Designing a helical minibinder for BluF

The site on BluF, a blue light- and temperature-regulated antirepressor from Alphaproteobacteria, is built largely from loops, where phenylalanines lie among acidic, basic and amide side chains. A binder has to cover the greasy parts without stranding the polar groups beside them.

Target sequence: MPLTQLIYASQPFGFDPAMLAGILLDARRYNARDDITGALIVRGDMYLQLLEGPKPKVEATYDRIIQDDRHVNPVRLMHREVQERMFPKWSMLDDPAQSWVWSIAEVRGGALERFSAGQEALKFFQRLAASRCDTAG

Starting binder, 79 residues: MDKKDLRKLYKEAEKFLDSGDLSLEKFIKGFTKYMFEMSDFKEEVEKSGDKEDKKFFKKIAKKFFKKFRKEYRKLKKSQ

Modelled complex:
């Protein structure tokens, strides 16, 4: 079965940890059911998310994400077929911002509108995956 | 953090939402603008570490995002 990998960004309706916790709970439940893995980076007022799994499940999940009113303005940054999962051990890994991810100023300055935004986001997730690779495994 | 400036930001955002005839496009532009302004206050409060300012900011931010989310739900229903 081919695997689909999708990266998107969106604007949450708040800085509230309870809202983020609810989003993560839902994501982990649905992802485990649908054989989806991925990660969520929370950067300022932006969610940046990677999803990977069976194409029909990933596409259906993205359709639900678009309808979710806990965030707004989802922007698809990357959509491709892959041979291996980047985050095989996580139904949804969550991570706070690191200095190598877009700053709030960069997002305000149009980082998401660059032609390179998808490749930049992919590199951020590649770096996250490497840092969370079980160093013992 | 100047509590008066944060209250002013909130009132400006309320006026924006009450202006009527908001399209989804106008909503997103306005929300993005006011969200970045809220983020500036959040950064200022986090840098200062003042517990009273953090509590006040959380209160105003909760109201701000609740109002925007409520308007977003209305816009989605009308599309």
């Amino acid at each position: 079965m081919p695997l689909t990998q999708l990266i998107y960004a969106s604007q949450p309706f708040g800085f509230d940890p309870a809202m983020l916790a609810g989003i993560l709970l839902d994501a982990r439940r649905y992802n485990a059911r649908d054989d989806i893995t991925g990660a969520l980076i929370v950067r300022g007022d932006m969610y940046l998310q990677l999803l990977e799994g069976p194409k029909p499940k990933v596409e259906a999940t993205y359709d639900r994400i678009i309808q979710d009113d806990r965030h707004v303005n989802p922007v698809r940054l990357m959509h491709r077929e892959v041979q291996e999962r980047m985050f095989p051990k996580w139904s949804m890994l969550d991570d706070p911002a690191q200095s190598w991810v877009w700053s709030i100023a960069e997002v305000r300055g149009g980082a998401l509108e660059r032609f390179s935004a998808g490749q930049e986001a992919l590199k951020f997730f590649q770096r996250l995956a490497a840092s969370r690779c079980d160093t013992a495994g | 953090m100047d509590k008066k400036d944060l209250r002013k930001l909130y009132k400006e955002a309320e006026k924006f939402l009450d202006s009527g005839d908001l399209s989804l496009e106008k909503f997103i532009k306005g929300f993005t603008k006011y969200m970045f302004e809220m983020s500036d206050f959040k950064e200022e409060v986090e840098k200062s570490g003042d517990k009273e300012d953090k509590k006040f900011f959380k209160k105003i931010a909760k109201k701000f995002f609740k109002k925007f989310r409520k308007e977003y739900r209305k816009l989605k229903k009308s599309q």

All structures and effects described here come from computation, and none was measured in an experiment. Each trial alters the template, meaning the best design so far, and is compared with it. Changes are always in the binder, whose second and third helices face the target.

Trial 1. R69S replaces a helix 3 arginine that lies against target F13, D69 and R70, binding D69 through both a salt bridge and a backbone hydrogen bond. The variant ranks far worse, and no reliable binding arrangement emerges. Serine is probably too short to reach these partners, and it has no charge.

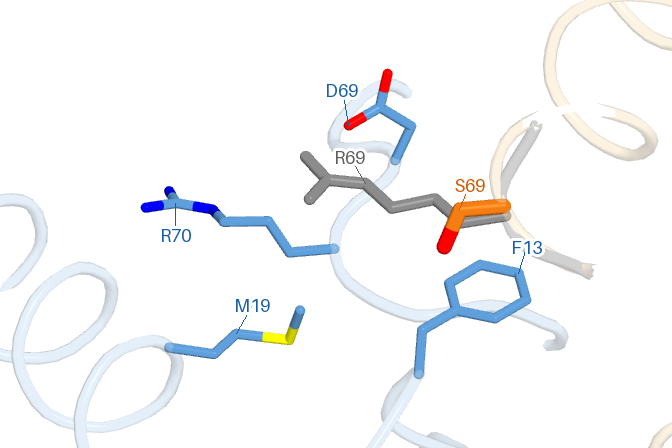
R69S laid onto the template's pose near target F13, D69 and R70, with the old side chain gray, the new one orange and target residues blue. Each close-up shows one of several predicted models, with close polar atoms joined by dashes; some don't hold up in repeat predictions, and the text doesn't count them.

Trial 2. M35I+D40V alters two helix 2 residues: M35 touches target Q11 and D45, and D40 pairs with target R108. Predicted affinity decreases. I35 exchanges Q11 for target F15, while V40 only grazes target I104. The lost salt bridge is a plausible cause, though neither change is tested alone.

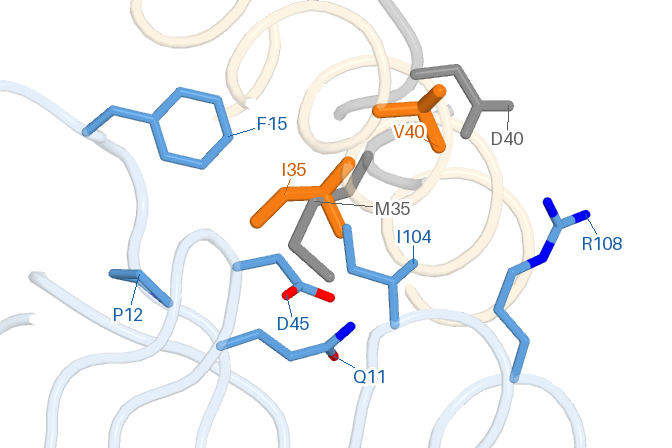
M35I+D40V with target Q11, F15, D45, I104 and R108.

Trial 3. R69T again removes the arginine that joins target F13 and D69. This is predicted to impair binding severely, and the complex cannot be modelled with confidence. Threonine, like serine, seems to lack the necessary reach and charge.

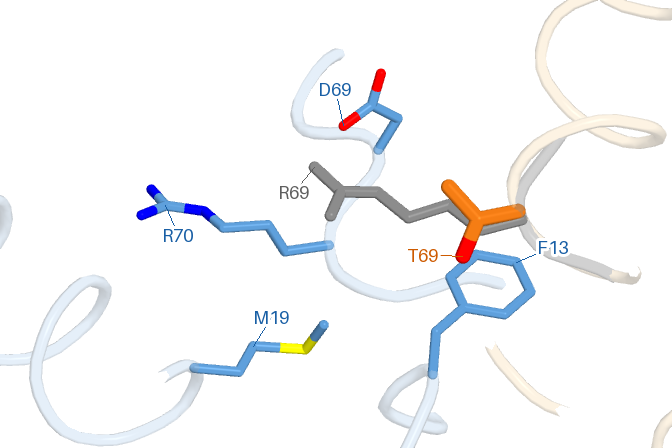
R69T superimposed on the template's pose, beside target F13, D69 and R70.

Trial 4. M38I replaces a methionine resting on target F15. The change is predicted to be harmless but brings no gain, so the template stays. Isoleucine keeps the contact, suggesting that either nonpolar shape serves. Binder M35 leaves target Q11 at no evident cost.

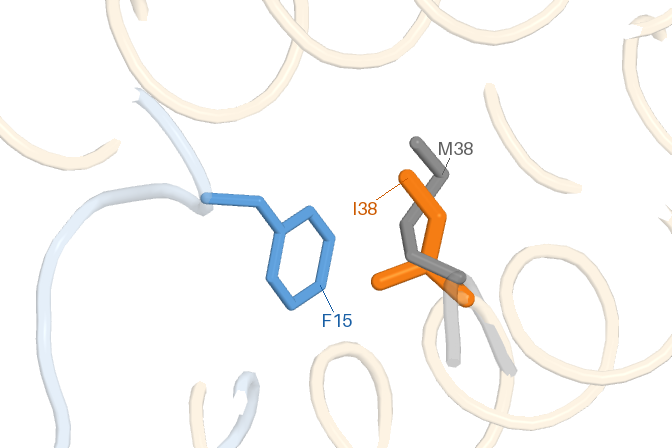
M38I beside target F15.

Trial 5. I28D+R69K puts an acid where isoleucine touches target N73, and lysine in place of the arginine bound to target D69. The design ranks much worse and has no dependable pose. Charge alone may not replace arginine's flat, hydrogen-bonding guanidinium group, but D28 could also be responsible.

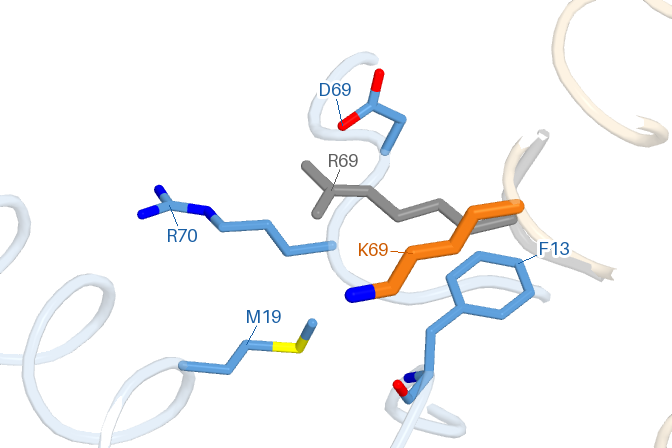
R69K placed on the template's pose, with target F13, D69 and R70.

Trial 6. S39D+Y72R changes a serine that brushes target F15, D45 and I104, and a tyrosine lying on target F13, D69 and V72. Predicted affinity is about the same, and neither change is kept. D39 meets I104, and R72 retains all three of tyrosine's partners, perhaps because its long chain covers similar ground.

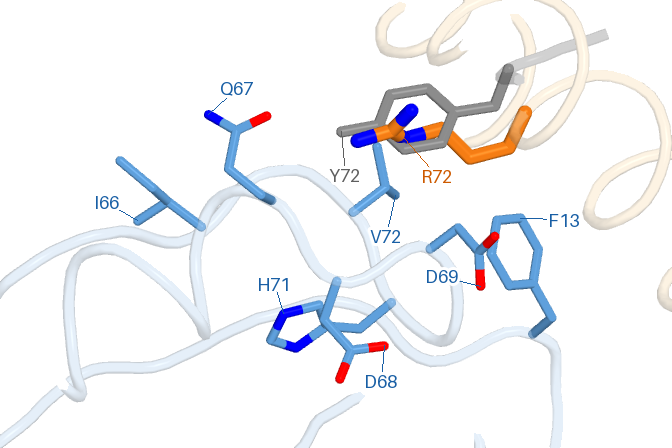
Y72R with target F13, D69 and V72.

Trial 7. F36K replaces a ring that sits against target I104, V107 and R108. The modelled interface deteriorates. Lysine still reaches I104 and R108 but loses V107, and the salt bridge from binder D40 to R108 disappears. A positive charge probably suits the neighbourhood of R108 less well than an aromatic face.

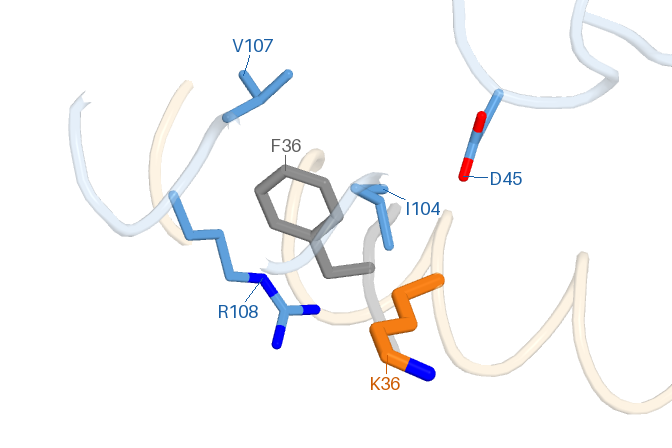
F36K among target D45, I104, V107 and R108.

Trial 8. I28F+E37K enlarges the residue touching target N73 and reverses the charge of a glutamate at the fringe of target R108. Together they are predicted to be harmful. F28 shifts to target V72, and K37 makes no lasting contact. Crowding at 28 or another positive charge near R108 could explain the decline.

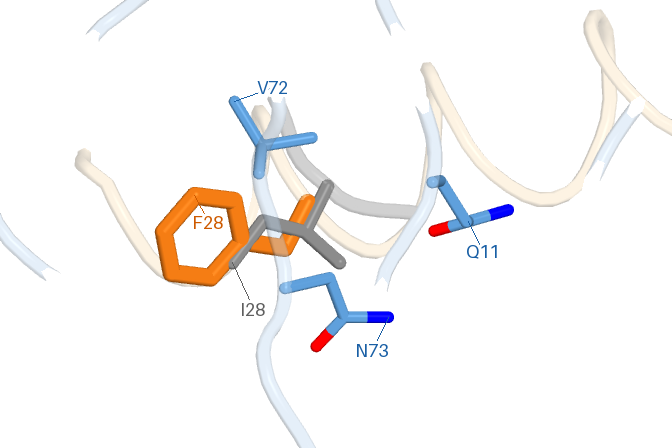
I28F with target Q11, V72 and N73.

Trial 9. F36Y+A61S adds a hydroxyl to the ring on target I104, V107 and R108, and another to an alanine with no stable target contact. The pair is predicted to improve binding and enters the template. Y36 keeps I104 and R108 but gives up V107, while S61 stays clear of the target. Tyrosine may fit this partly polar patch better, but the contacts show neither why the design gains nor which change matters.

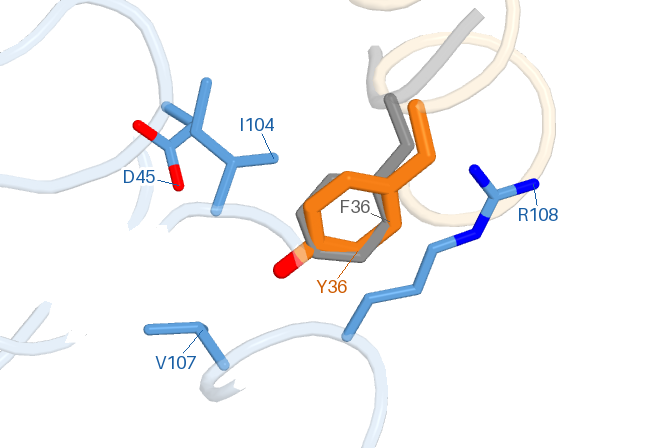
F36Y with target D45, I104, V107 and R108.

Trial 10. F65I+R69F replaces the ring on target F13 and G14, along with the arginine that binds target D69 and now touches F13, M19 and R70. The result ranks far worse, without a trustworthy pose. Phenylalanine cannot make arginine's polar bonds, which fits the earlier results at 69, although the smaller I65 may contribute.

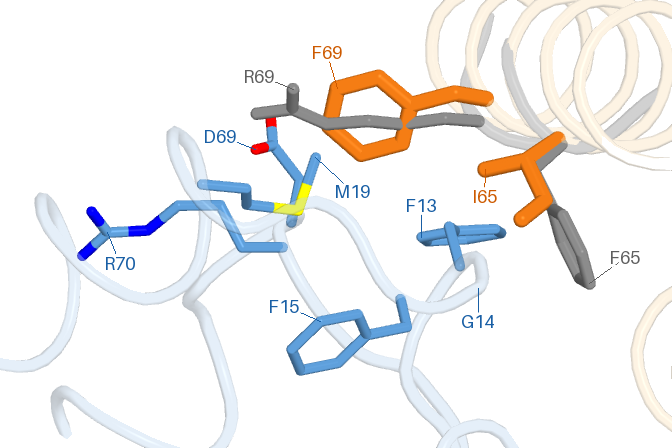
F65I+R69F laid onto the template's pose, with target F13, G14, M19, D69 and R70.

Trial 11. K58E reverses the charge of a helix 3 residue that has no steady contact with the target. Predicted affinity increases, and E58 is carried forward. The glutamate makes no steady contact either, so the contacts leave the gain unexplained. Better charge balance in this lysine-rich helix is one possibility.

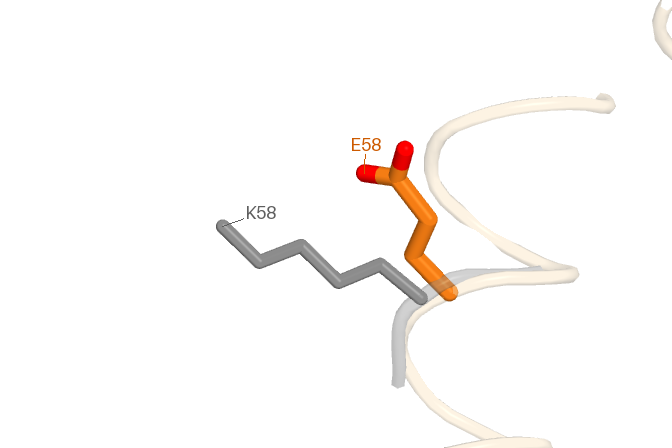
K58E, with no target residue near enough to draw.

Trial 12. I28Y+F65Q changes the isoleucine on target N73 and the phenylalanine on target F13 and G14. The modelled interface deteriorates sharply. Y28 moves to target V72, as F28 did, while Q65 retains both neighbours. An amide is probably a poor substitute for a ring against F13, but bulk at 28 may share the blame.

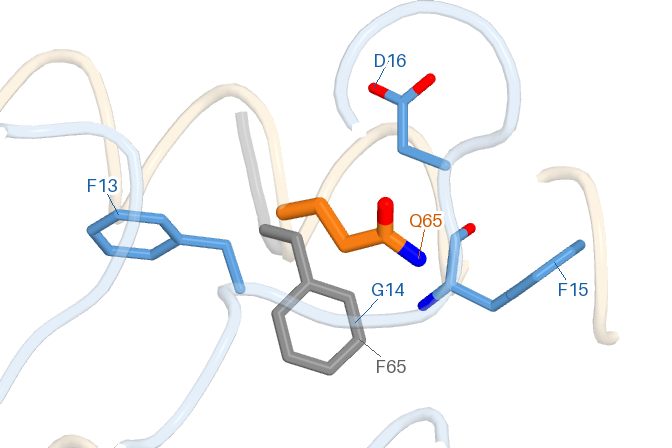
F65Q beside target F13, G14, F15 and D16.

Trial 13. I28G+S39I removes the side chain touching target N73 and enlarges a serine that only skims target I104. This design ranks better and becomes the template. The G28 backbone hydrogen-bonds to N73, and I39 fits against target F15, D45 and I104. New hydrogen bonds also link binder T32 to N73 and binder Y36 to D45. Glycine may let the helix approach more closely while isoleucine fills a gap, but their contributions cannot be separated.

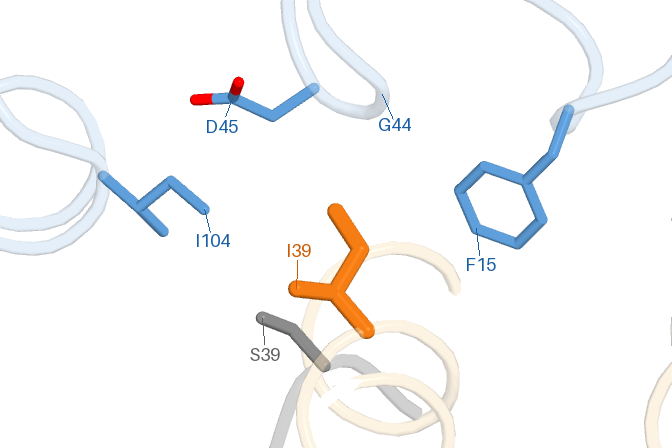
S39I with target F15, G44, D45 and I104.

Trial 14. I39W+K76Q changes the isoleucine on target F15, D45 and I104, and a lysine that touches target Q67 and hydrogen-bonds to the backbone of target I66 and Q67. Predicted binding is essentially unchanged, so the template stands. W39 adds target G44, while Q76 keeps only the hydrogen bond to Q67. Both positions may be tolerant, or a gain may offset a loss.

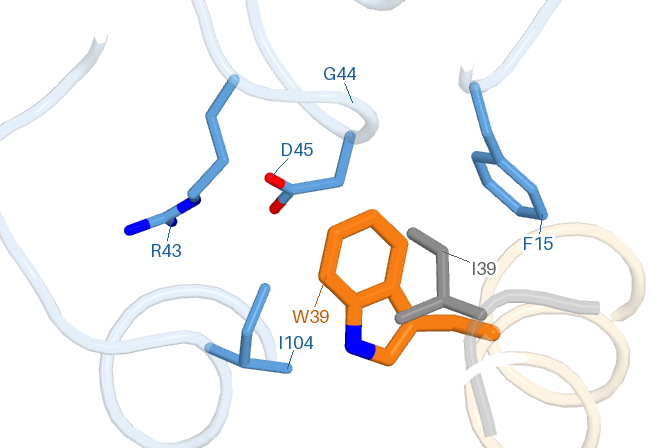
I39W with target F15, G44, D45 and I104.

Trial 15. K42V+S61M replaces a lysine lying on target F15 and a serine just within reach of the same ring. The combination is predicted to impair binding. Neither new residue holds a target contact, binder M38 loses F15, and binder F31 and M35 lose target Q11. Valine may be too short to cover F15, or methionine may disturb the nearby packing.

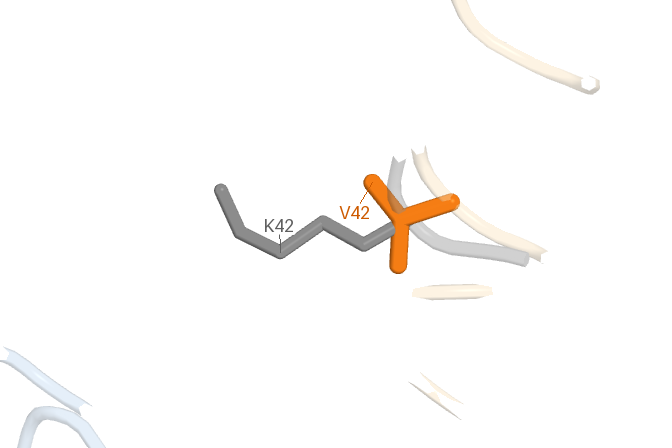
K42V, with the old binder laid onto the new pose and no target residue near enough to draw.

Trial 16. D5A removes a charge from helix 1, where the aspartate has no regular target contact. The variant ranks about the same and is not adopted. Alanine also stays off the target, which probably accounts for the indifference. Binder M38 slips off target F15 without apparent penalty.

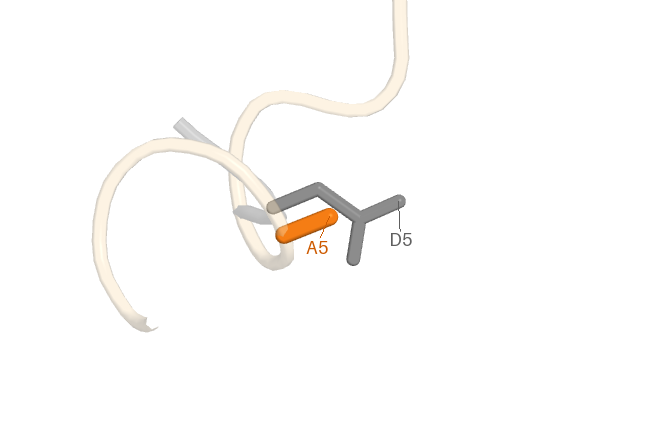
D5A, with no target residue close enough to show.

The best design overall comes from trial 13 and carries I28G+F36Y+S39I+K58E+A61S. It ranks far better than the starting binder, and its interface is predicted with confidence.

Final sequence: MDKKDLRKLYKEAEKFLDSGDLSLEKFGKGFTKYMYEMIDFKEEVEKSGDKEDKKFFEKISKKFFKKFRKEYRKLKKSQ

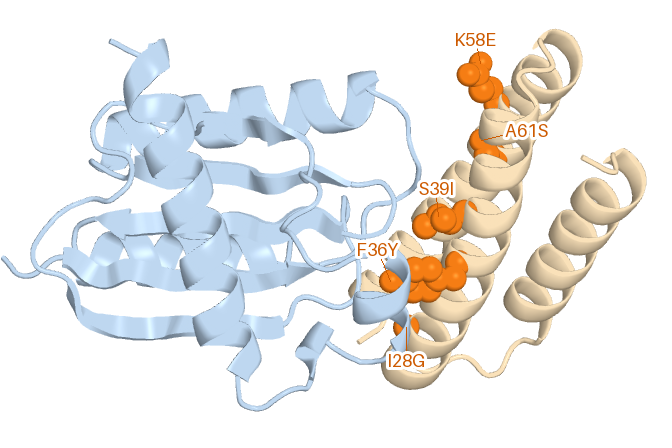
The final complex, with the target pale blue, the binder pale orange and side chains that differ from the start as orange spheres.

The predictions favor a nonpolar cover over the target's two loop phenylalanines: binder F31, F65, F68 and Y72 on F13, and binder M38, I39, F57, F65 and the chain of K42 on F15. Beside this cover, they favor arginine at binder position 69, which rests on F13 while holding target D69 by both side chain and backbone. Every design lacking it loses a reliable pose. Binder R73 and K76 add polar links to the same region.

Along helix 2, the favored pattern is glycine at 28 near target N73, threonine at 32 for target Q11 and N73, an aromatic ring at 36, a sizeable nonpolar residue at 39, and aspartate at 40 opposite target R108. Away from the interface, glutamate is preferred to lysine at 58. The models argue most directly against short side chains at 69 and lysine at 36. On evidence from paired changes only, they also discourage large rings at 28, shortening K42, and giving up F65 or the acid at 40.